Shaping a nanobody against a PadR family regulator

The target, a PadR family transcriptional regulator from Planctomycetota: MYQRGLRDRDACMRNAIVTAKADWIRATLEPVILETIAGGATYGYDIARAIQVASDGRLLAQEGTLYPALHRLEKRGYLRATWKLSPEGRRRKHYALTAAGRRQLETVREEWASFSRAVNQILGTVHVGIVST

The starting binder, a nanobody: EVQLQASGGGLVQAGGSLRLSCAASGSGFFILLMAWYRQSPGKERELVAKSIFSGSIYADSVKGRFTISNDAAKNTVDLQMNSLKPEDTAVYYCNAVYSYTGSSSSGLNGVWGQGTQVTVSS

In silico complex, binder last:
Amino acid sequence: MYQRGLRDRDACMRNAIVTAKADWIRATLEPVILETIAGGATYGYDIARAIQVASDGRLLAQEGTLYPALHRLEKRGYLRATWKLSPEGRRRKHYALTAAGRRQLETVREEWASFSRAVNQILGTVHVGIVST
Amino acid sequence: EVQLQASGGGLVQAGGSLRLSCAASGSGFFILLMAWYRQSPGKERELVAKSIFSGSIYADSVKGRFTISNDAAKNTVDLQMNSLKPEDTAVYYCNAVYSYTGSSSSGLNGVWGQGTQVTVSS
């Protein structure tokens, strides 16, 4: 199955996955959703699965958390949603970033970098920051 | 459907460099992540580097020496390997997680490329 092919097995990786607390997920979910949609995910199910896979299971966006976040992002003008028919004939919302949503994503990347650096400094966690290329 | 083509392996002396490349081909898909794994004889396949959206993750053994980068327009991911050591000798595999655009029943799909041999001699 898909999840089995993505497990990390390097010599320093832990075998167990720790799921983040629900409050932390709710506080960080909107930036993560924007990233996922920018990457091409369009339906809520695909968004939830993409988050789970990208975080190695540490971020689990259940329906009760995910769909309210999508609704808020739509109401703020960061997403537009259109109803499309699935192959089975069910109506499903298709999400895309608006121009404002793309600008917001750039903003939240920068804000998160600053925020996380500050928190890590105070907590004494010894990470040299987020590795990105 | 989606296929990965890896290239760039070979024989190199310790201290040298190599650049691996992996290209995804197909139609109607988007890439969620691309990664490089490696496998030495008698060992399990291990993660080397993973490119996830705007971020990157590295195994501790390669941090500071290897750099993963992607080109979303070309659906490619590269692994620049510097300061190579004999311990880096392995078959390197690229891996991608993808979904088909517009699919209402889409799960995320995994695919592996063919391995490419990297040999680092002393």
């Amino acid at each position: 199955m898909y999840q089995r092919g993505l497990r990390d097995r390097d010599a320093c990786m832990r075998n167990a996955i720790v799921t983040a607390k629900a409050d932390w997920i709710r506080a960080t979910l909107e930036p993560v959703i924007l990233e996922t949609i920018a990457g091409g995910a369009t339906y809520g199910y695909d968004i939830a699965r993409a988050i789970q896979v990208a975080s190695d299971g540490r971020l689990l966006a259940q329906e009760g958390t995910l769909y309210p976040a999508l609704h808020r992002l739509e109401k703020r003008g960061y997403l537009r949603a259109t109803w499309k028919l699935s192959p089975e004939g069910r109506r499903r919302k298709h999400y895309a970033l608006t121009a404002a949503g793309r600008r917001q994503l750039e903003t939240v990347r920068e804000e998160w970098a600053s925020f996380s650096r500050a928190v890590n400094q105070i907590l004494g966690t010894v990470h040299v920051g987020i590795v990105s290329t | 459907e989606v296929q990965l083509q890896a290239s760039g392996g070979g024989l190199v002396q310790a201290g040298g460099s190599l650049r691996l490349s992996c290209a995804a081909s197909g139609s109607g898909f988007f890439i969620l992540l691309m990664a490089w794994y490696r496998q030495s004889p008698g060992k399990e396949r291990e993660l080397v580097a993973k490119s996830i959206f705007s971020g990157s993750i590295y195994a501790d053994s390669v941090k500071g020496r290897f750099t993963i980068s992607n080109d979303a327009a070309k659906n490619t991911v590269d692994l620049q390997m510097n300061s190579l050591k004999p311990e880096d000798t392995a078959v390197y595999y690229c891996n991608a997680v993808y979904s088909y655009t517009g699919s209402s029943s889409s799960g995320l799909n995994g695919v592996w490329g063919q391995g490419t041999q990297v040999t680092v001699s002393s």

Residues are numbered sequentially along each chain, with no antibody numbering scheme. Nothing here is measured in a lab: structures and outcomes alike are computed.

The site spans target helices and neighbouring loops. In the binder's CDR1, F30 rests on target G39, G40 and A41, and L32 on target A50 and V53. In CDR2, I52 and F53 meet target A54, F53 also covers target T36, and S54 hydrogen-bonds to target E35 and R109. In CDR3, S104 and S106 hydrogen-bond to target E88 and D46 respectively, while L108 lies against target R49 and V53. Each step changes the binder and is compared with the best design so far.

Problem: Will L32D/G110W let the binder engage the target more strongly?

Solution: No, less strongly, the prediction says, and no reliable pose emerges. Aspartate puts a charge against the target's nonpolar A50 and V53, a plausible penalty. Tryptophan adds bulk at a CDR3 position that had no steady contact, so either change could be responsible.

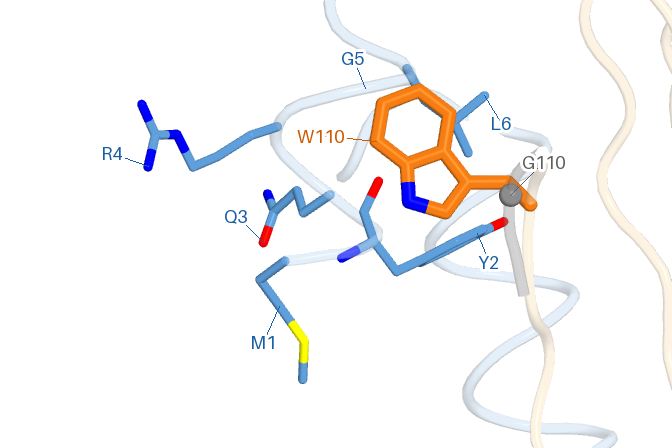
G110W near target residues M1 to L6, overlaid on the earlier pose, with the old side chain gray, the new one orange and target residues blue. In every panel, a dashed line is a polar contact in that particular model; some don't hold up in repeat predictions, and the text doesn't count them.

Problem: Can you help me understand the effect of L33G/S104G on how well the binder recognises the target?

Solution: Predicted recognition suffers, and the binder's placement becomes uncertain. Glycine at 104 cannot make serine's side-chain hydrogen bond to target E88. L33 in CDR1 only grazed target V53, but it may help support its own loop.

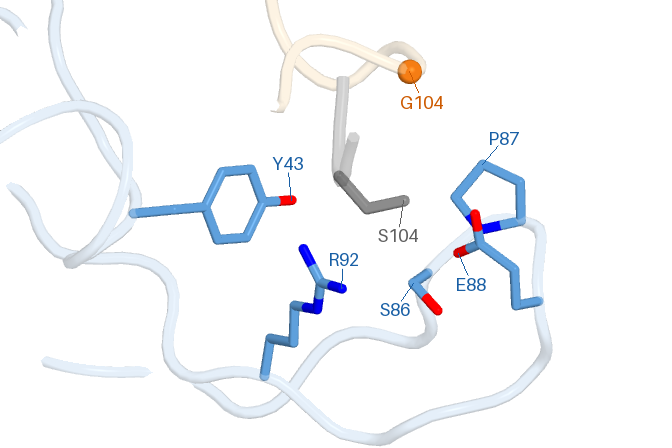
S104G overlaid on the earlier pose, near target Y43, E88 and R92.

Problem: Is the Y58E/S99V/S104Y variant a weaker or stronger partner for the target?

Solution: Weaker, it appears from the prediction, which offers no dependable complex. Y58 in CDR2 only brushed the target's tail, and S99 in CDR3 only brushed target D46. The clearest contact at stake is S104's bond to target E88, which a bulky tyrosine may not reproduce.

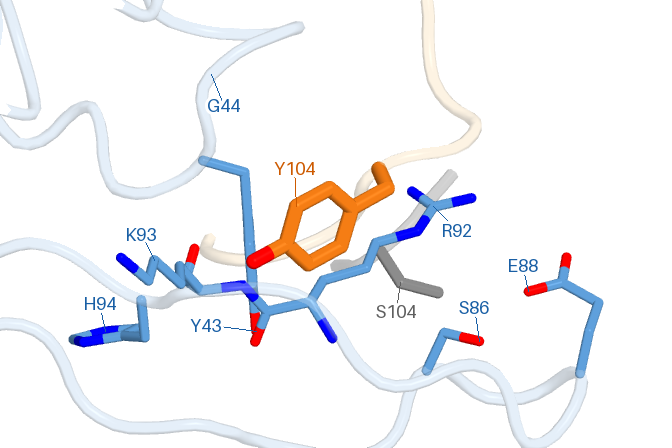
S104Y superimposed on the earlier pose, with target Y43, E88 and R92.

Problem: Could I31D/G110R cost the binder some of its grip on the target?

Solution: Yes, the modelled grip loosens, with no trustworthy pose. I31 in CDR1 hardly reached target G39, and G110 had no steady partner. Both become charged, but the old contacts do not explain the loss.

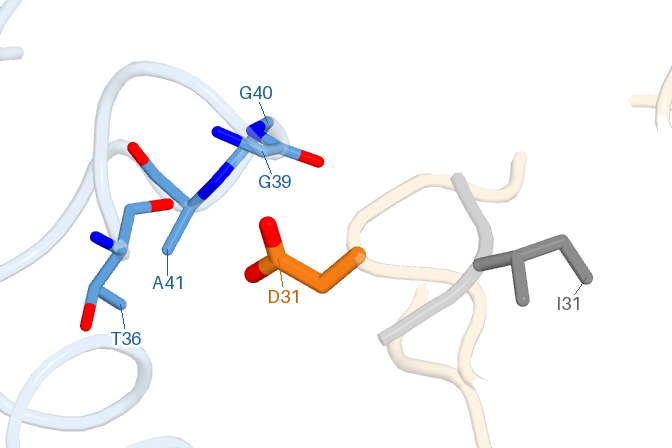
I31D placed on the earlier pose, beside target T36, G39, G40 and A41.

Problem: Will S54E/S104Q make the binder engage the target more strongly?

Solution: No, less strongly in the prediction, and the pose is unresolved. Both serines made hydrogen bonds. Glutamate at 54 might pair with target R109 but would also face the negative target E35, while glutamine at 104 may be too long to keep the bond to target E88.

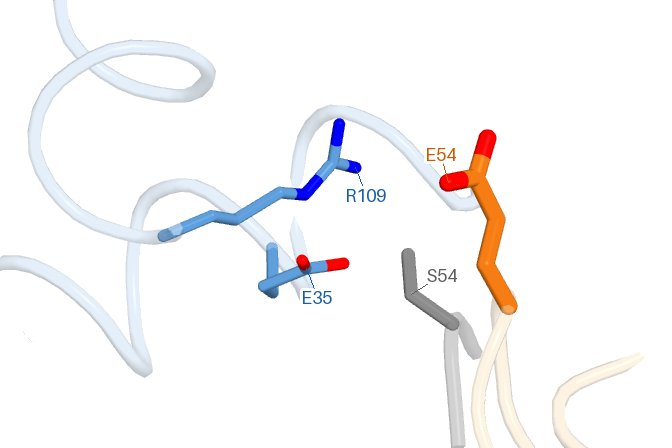
S54E overlaid on the earlier pose, with target E35 and R109.

Problem: I wonder what S106K/G107Y does to recognition of the target.

Solution: Predicted recognition looks essentially the same. The pose shifts, and CDR3 position 106 trades its hydrogen bond to target D46 for packing against target Y45. Position 107, previously without a steady partner, bonds to target R49 through its backbone. Gains and losses may cancel, and the starting design stays.

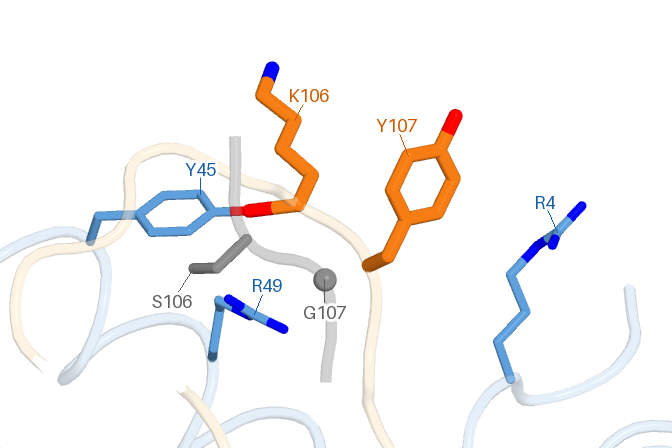
S106K/G107Y near target R4, Y45 and R49, with the old binder laid onto the new pose.

Problem: Does F30Y/F53E make a weaker or stronger partner for the target?

Solution: Weaker, the computation suggests, and no convincing pose remains. Tyrosine adds a hydroxyl to the ring lying on target G39 to A41. Glutamate replaces the ring covering target T36 and A54 with a charge close to target E35, which seems the harsher change.

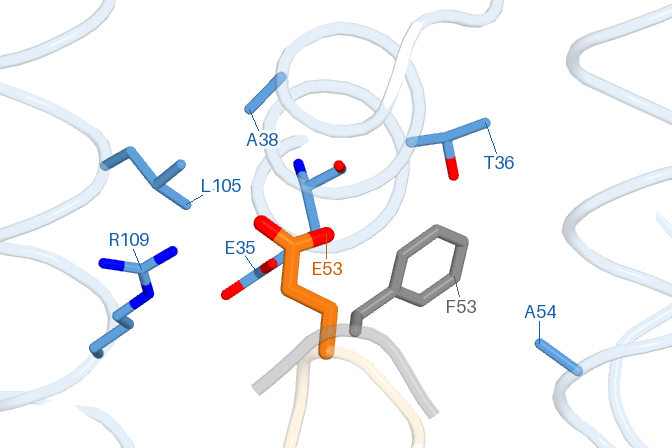
F53E set on the earlier pose, among target E35, T36, A54 and R109.

Problem: Could L33D/S103I loosen the binder's grip?

Solution: Yes, the grip is predicted to loosen, and the binder finds no clear position. L33 and CDR3's S103 made only glancing contact, with target V53 and D46 respectively, which explains little. Both replacements of L33 accompany losses, perhaps because it supports the fold.

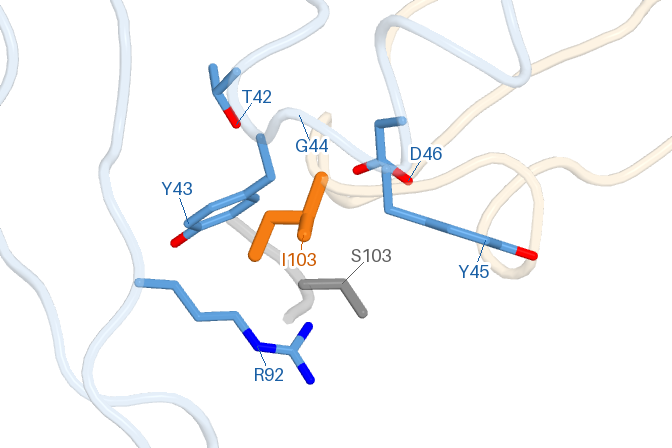
S103I overlaid on the earlier pose, near target Y43, Y45, D46 and R92.

Problem: Will L32I/S104D/S106G let the binder engage the target more strongly?

Solution: Yes, far more strongly by prediction. In a shifted pose, I32 keeps target A50 and V53 and adds A54. D104 exchanges the hydrogen bond to target E88 for salt bridges with target R90 and R92, a natural match of opposite charges. G106 gives up the bond to target D46 and just skims target Y45 and R49.

Elsewhere, binder S99 gains a hydrogen bond to target R49, and binder T101 settles against target Y43. The salt bridges are a tempting explanation, but no change is tested alone. All three are carried forward.

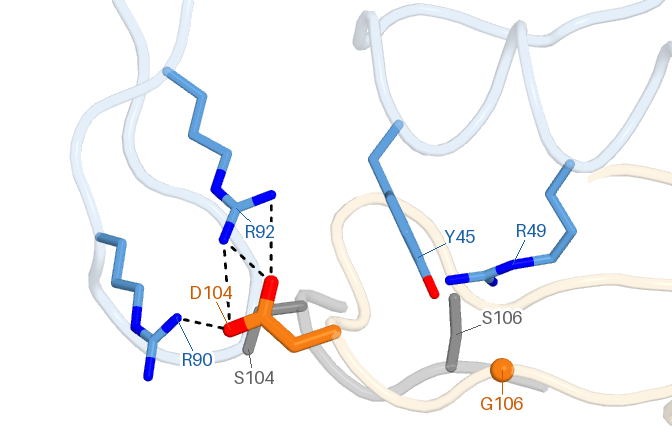
S104D/S106G with target Y45, R49, R90 and R92, the old binder laid onto the new pose.

Problem: How does I31S/F53H affect recognition of the target?

Solution: Predicted recognition suffers badly, leaving no credible pose. I31 was marginal at target G39, whereas F53 now covered target T36, G39 and A54. Histidine keeps a ring, but a smaller, more polar one that probably suits this patch less well.

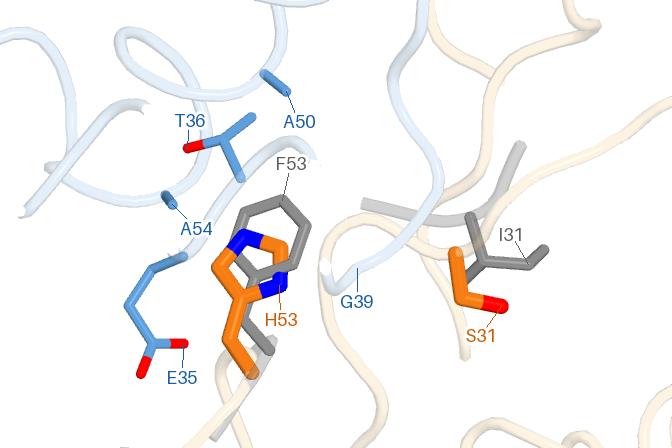
F53H/I31S with target E35, T36, G39, A50 and A54.

Problem: Is the T101S/L108V variant a weaker or stronger partner?

Solution: Stronger, it appears from the model. The pose shifts, and S101 trades threonine's packing on target Y43 for light touches on target G40, Y43, D46 and P87. V108 meets both target R49 and V53, where leucine had come to rest on V53 alone. Smaller side chains may let CDR3 seat better, and both changes are kept.

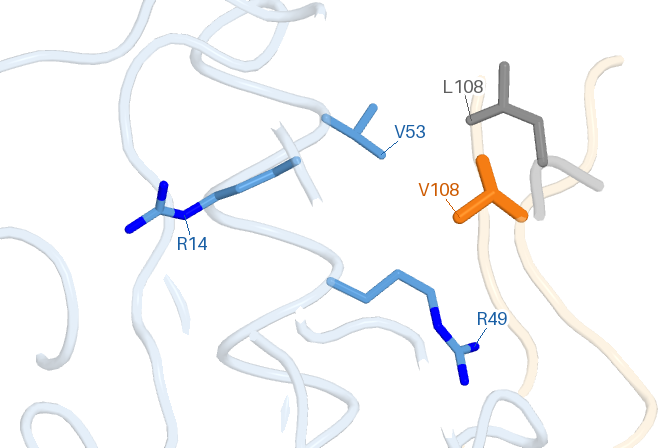
L108V with target R14, R49 and V53.

Problem: Could F53L/S105Q cost the binder some of its grip?

Solution: Yes, the computed grip loosens. Leucine holds on to target T36 but loses G39 and A54, while CDR3 position 105 only grazes target E88 before and after. This suggests that a nonpolar side chain is not enough at 53, and that the broad ring matters.

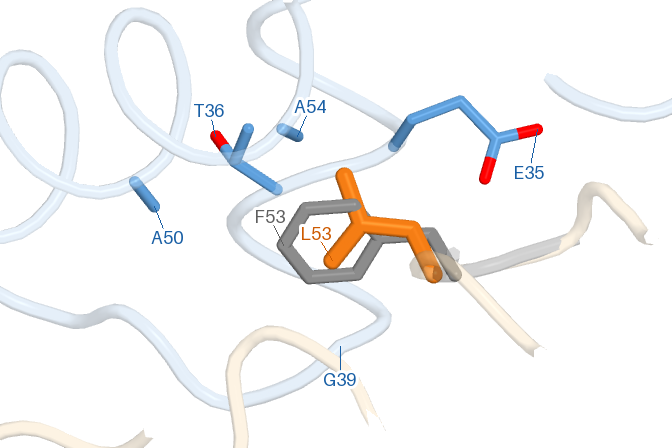
F53L with target E35, T36, G39, A50 and A54.

Problem: Will I32V/F53T/G102I strengthen the binder's engagement with the target?

Solution: No, predicted engagement is far weaker, with no settled pose. Valine and threonine shrink the side chains that share target A54. G102 in CDR3 made backbone hydrogen bonds to target D46 and R92, a close approach that isoleucine could obstruct. Any of the three might contribute.

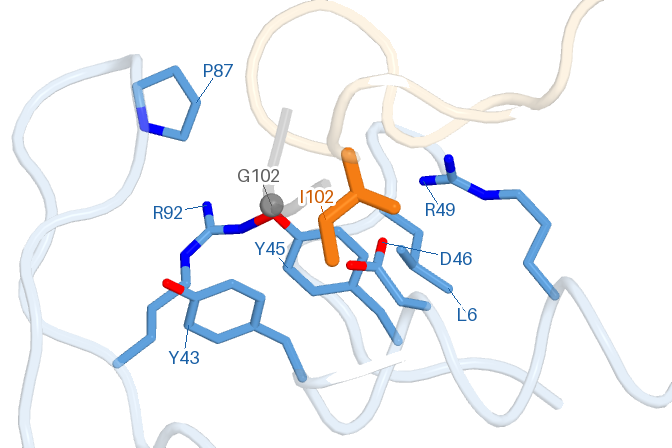
G102I overlaid on the earlier pose, near target Y43, D46, P87 and R92.

Problem: I wonder how F30R/D104M/G107F bears on recognition of the target.

Solution: Recognition suffers greatly in the prediction, and the pose is in doubt. Arginine replaces a ring that lay across target G40, A41, D46 and A50. Methionine cannot form D104's salt bridges with target R90 and R92, and phenylalanine adds bulk where G107 skimmed target R49. Their effects cannot be separated.

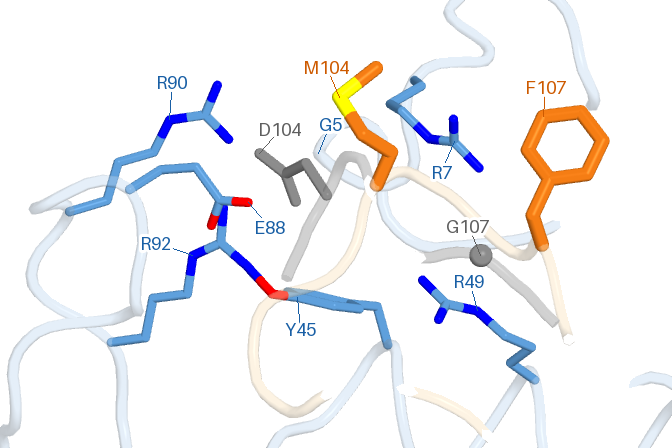
D104M/G107F placed on the earlier pose, with target R49, E88, R90 and R92.

Problem: Is I52F/G102K a weaker or stronger partner for the target?

Solution: Much weaker, as modelled. F52 still sits on target A54, but K102 loses glycine's backbone bonds to target D46 and R92 and merely brushes target P87 and E88. Binder S99 gains a bond to target D46, yet I32 leaves target A54 and D104 loses its bridge to target R90. The lysine may be prying CDR3 away.

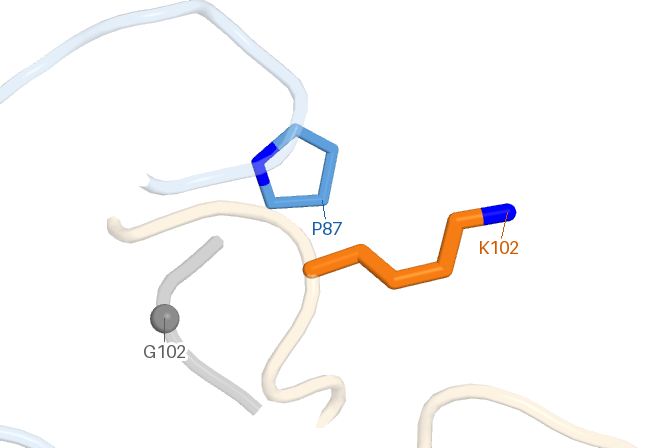
G102K beside target P87, with the old binder laid onto the new pose.

Problem: Could S54H/Y100H/S103D weaken the binder's grip?

Solution: No, the predicted grip stays about as before. H54 packs against target R109 in place of serine's bonds to target E35 and R109. In CDR3, position 100 remains peripheral near target D46, and D103 gives up a bond to target E88, barely reaching target D46 and R49. Those bonds seem dispensable in this combination, but the changes are not kept.

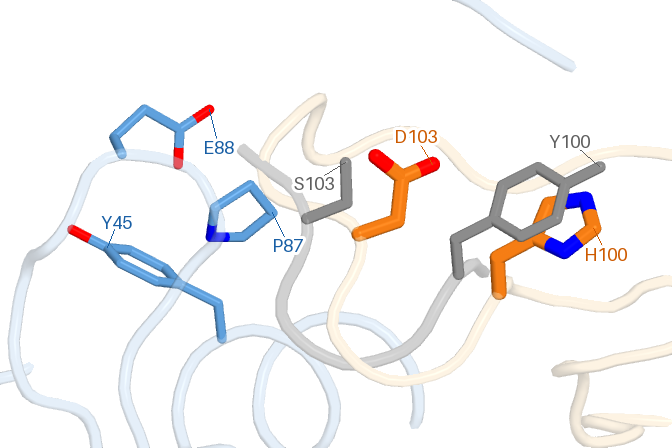
S103D/Y100H with target Y45, P87 and E88.

Problem: Will F30M/G102N let the binder engage the target more strongly?

Solution: No, far less strongly, the model indicates, and it cannot place the binder reliably. Flexible methionine replaces the flat ring on target G40, A41, D46 and A50. Asparagine adds a side chain where G102's backbone met target D46 and R92. Every replacement of G102 accompanies a large loss, suggesting a need for glycine's small size or flexibility.

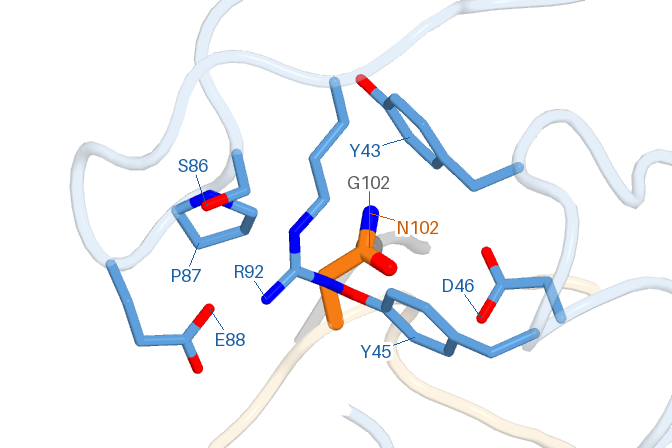
G102N superimposed on the earlier pose, near target Y43, D46, P87 and R92.

Problem: Can you help me understand the effect of S99G/G107K on recognition of the target?

Solution: Predicted recognition improves. G99 loses serine's bond to target R49, and position 107 moves from grazing target R49 to grazing target D46, which explains little. But the pose shifts: binder G102 loses its backbone bonds, while D104 escapes the like charge of target E88, packs against target Y43 and Y45, and bonds to the backbone of that Y45. The gain may come from this reseating of CDR3, and both changes are kept.

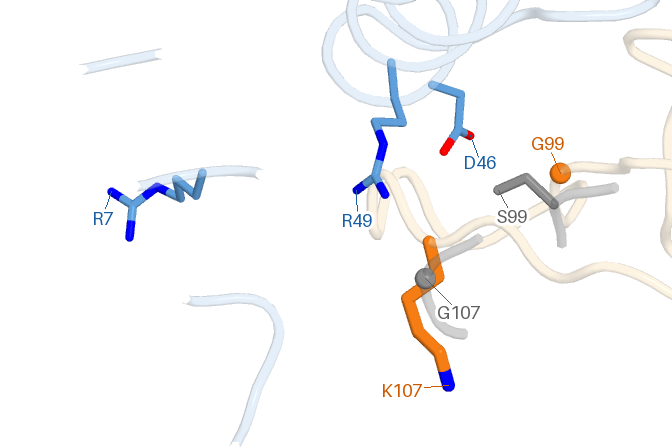
S99G/G107K with target R7, D46 and R49.

The best design overall carries L32I/S99G/T101S/S104D/S106G/G107K/L108V. It has a confidently modelled interface and is predicted to bind far better than the start.

Its sequence: EVQLQASGGGLVQAGGSLRLSCAASGSGFFIILMAWYRQSPGKERELVAKSIFSGSIYADSVKGRFTISNDAAKNTVDLQMNSLKPEDTAVYYCNAVYGYSGSDSGKVNGVWGQGTQVTVSS

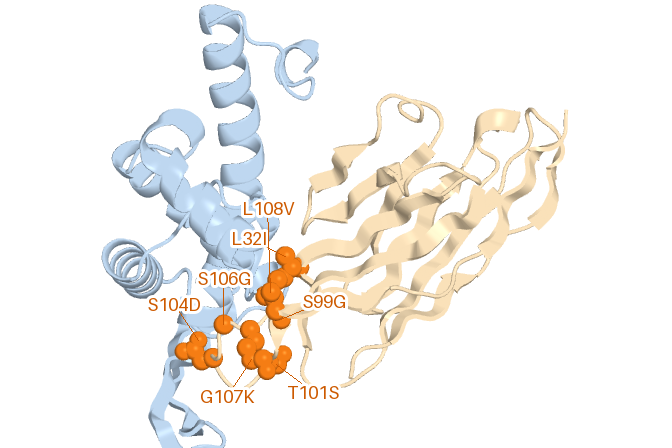
The whole final complex, with the target pale blue, the binder pale orange and side chains that differ from the start as orange spheres.

What does this target want from a binder? The predictions favor nonpolar cover for its helical face: phenylalanine at binder position 30 over target G40, A41, D46 and A50, phenylalanine at 53 over target T36, G39 and A54, isoleucines at 32 and 52 around target A54, and valine at 108 against target R49 and V53. Binder S54 bonds to target E35 and R109, though histidine is tolerated there in one combination.

In CDR3 they favor aspartate at 104 among small neighbours. D104 ends up packed against target Y43, Y45 and R92 and hydrogen-bonded to the backbone of target G44, Y45 and D46, despite the like charge of that D46. Binder G106 bonds through its backbone to target D46 and R49.

The predictions disfavor replacing either phenylalanine, putting a charge at 32, disturbing L33 or adding a side chain at 102. Since every step combines changes, these preferences are inferences about each position.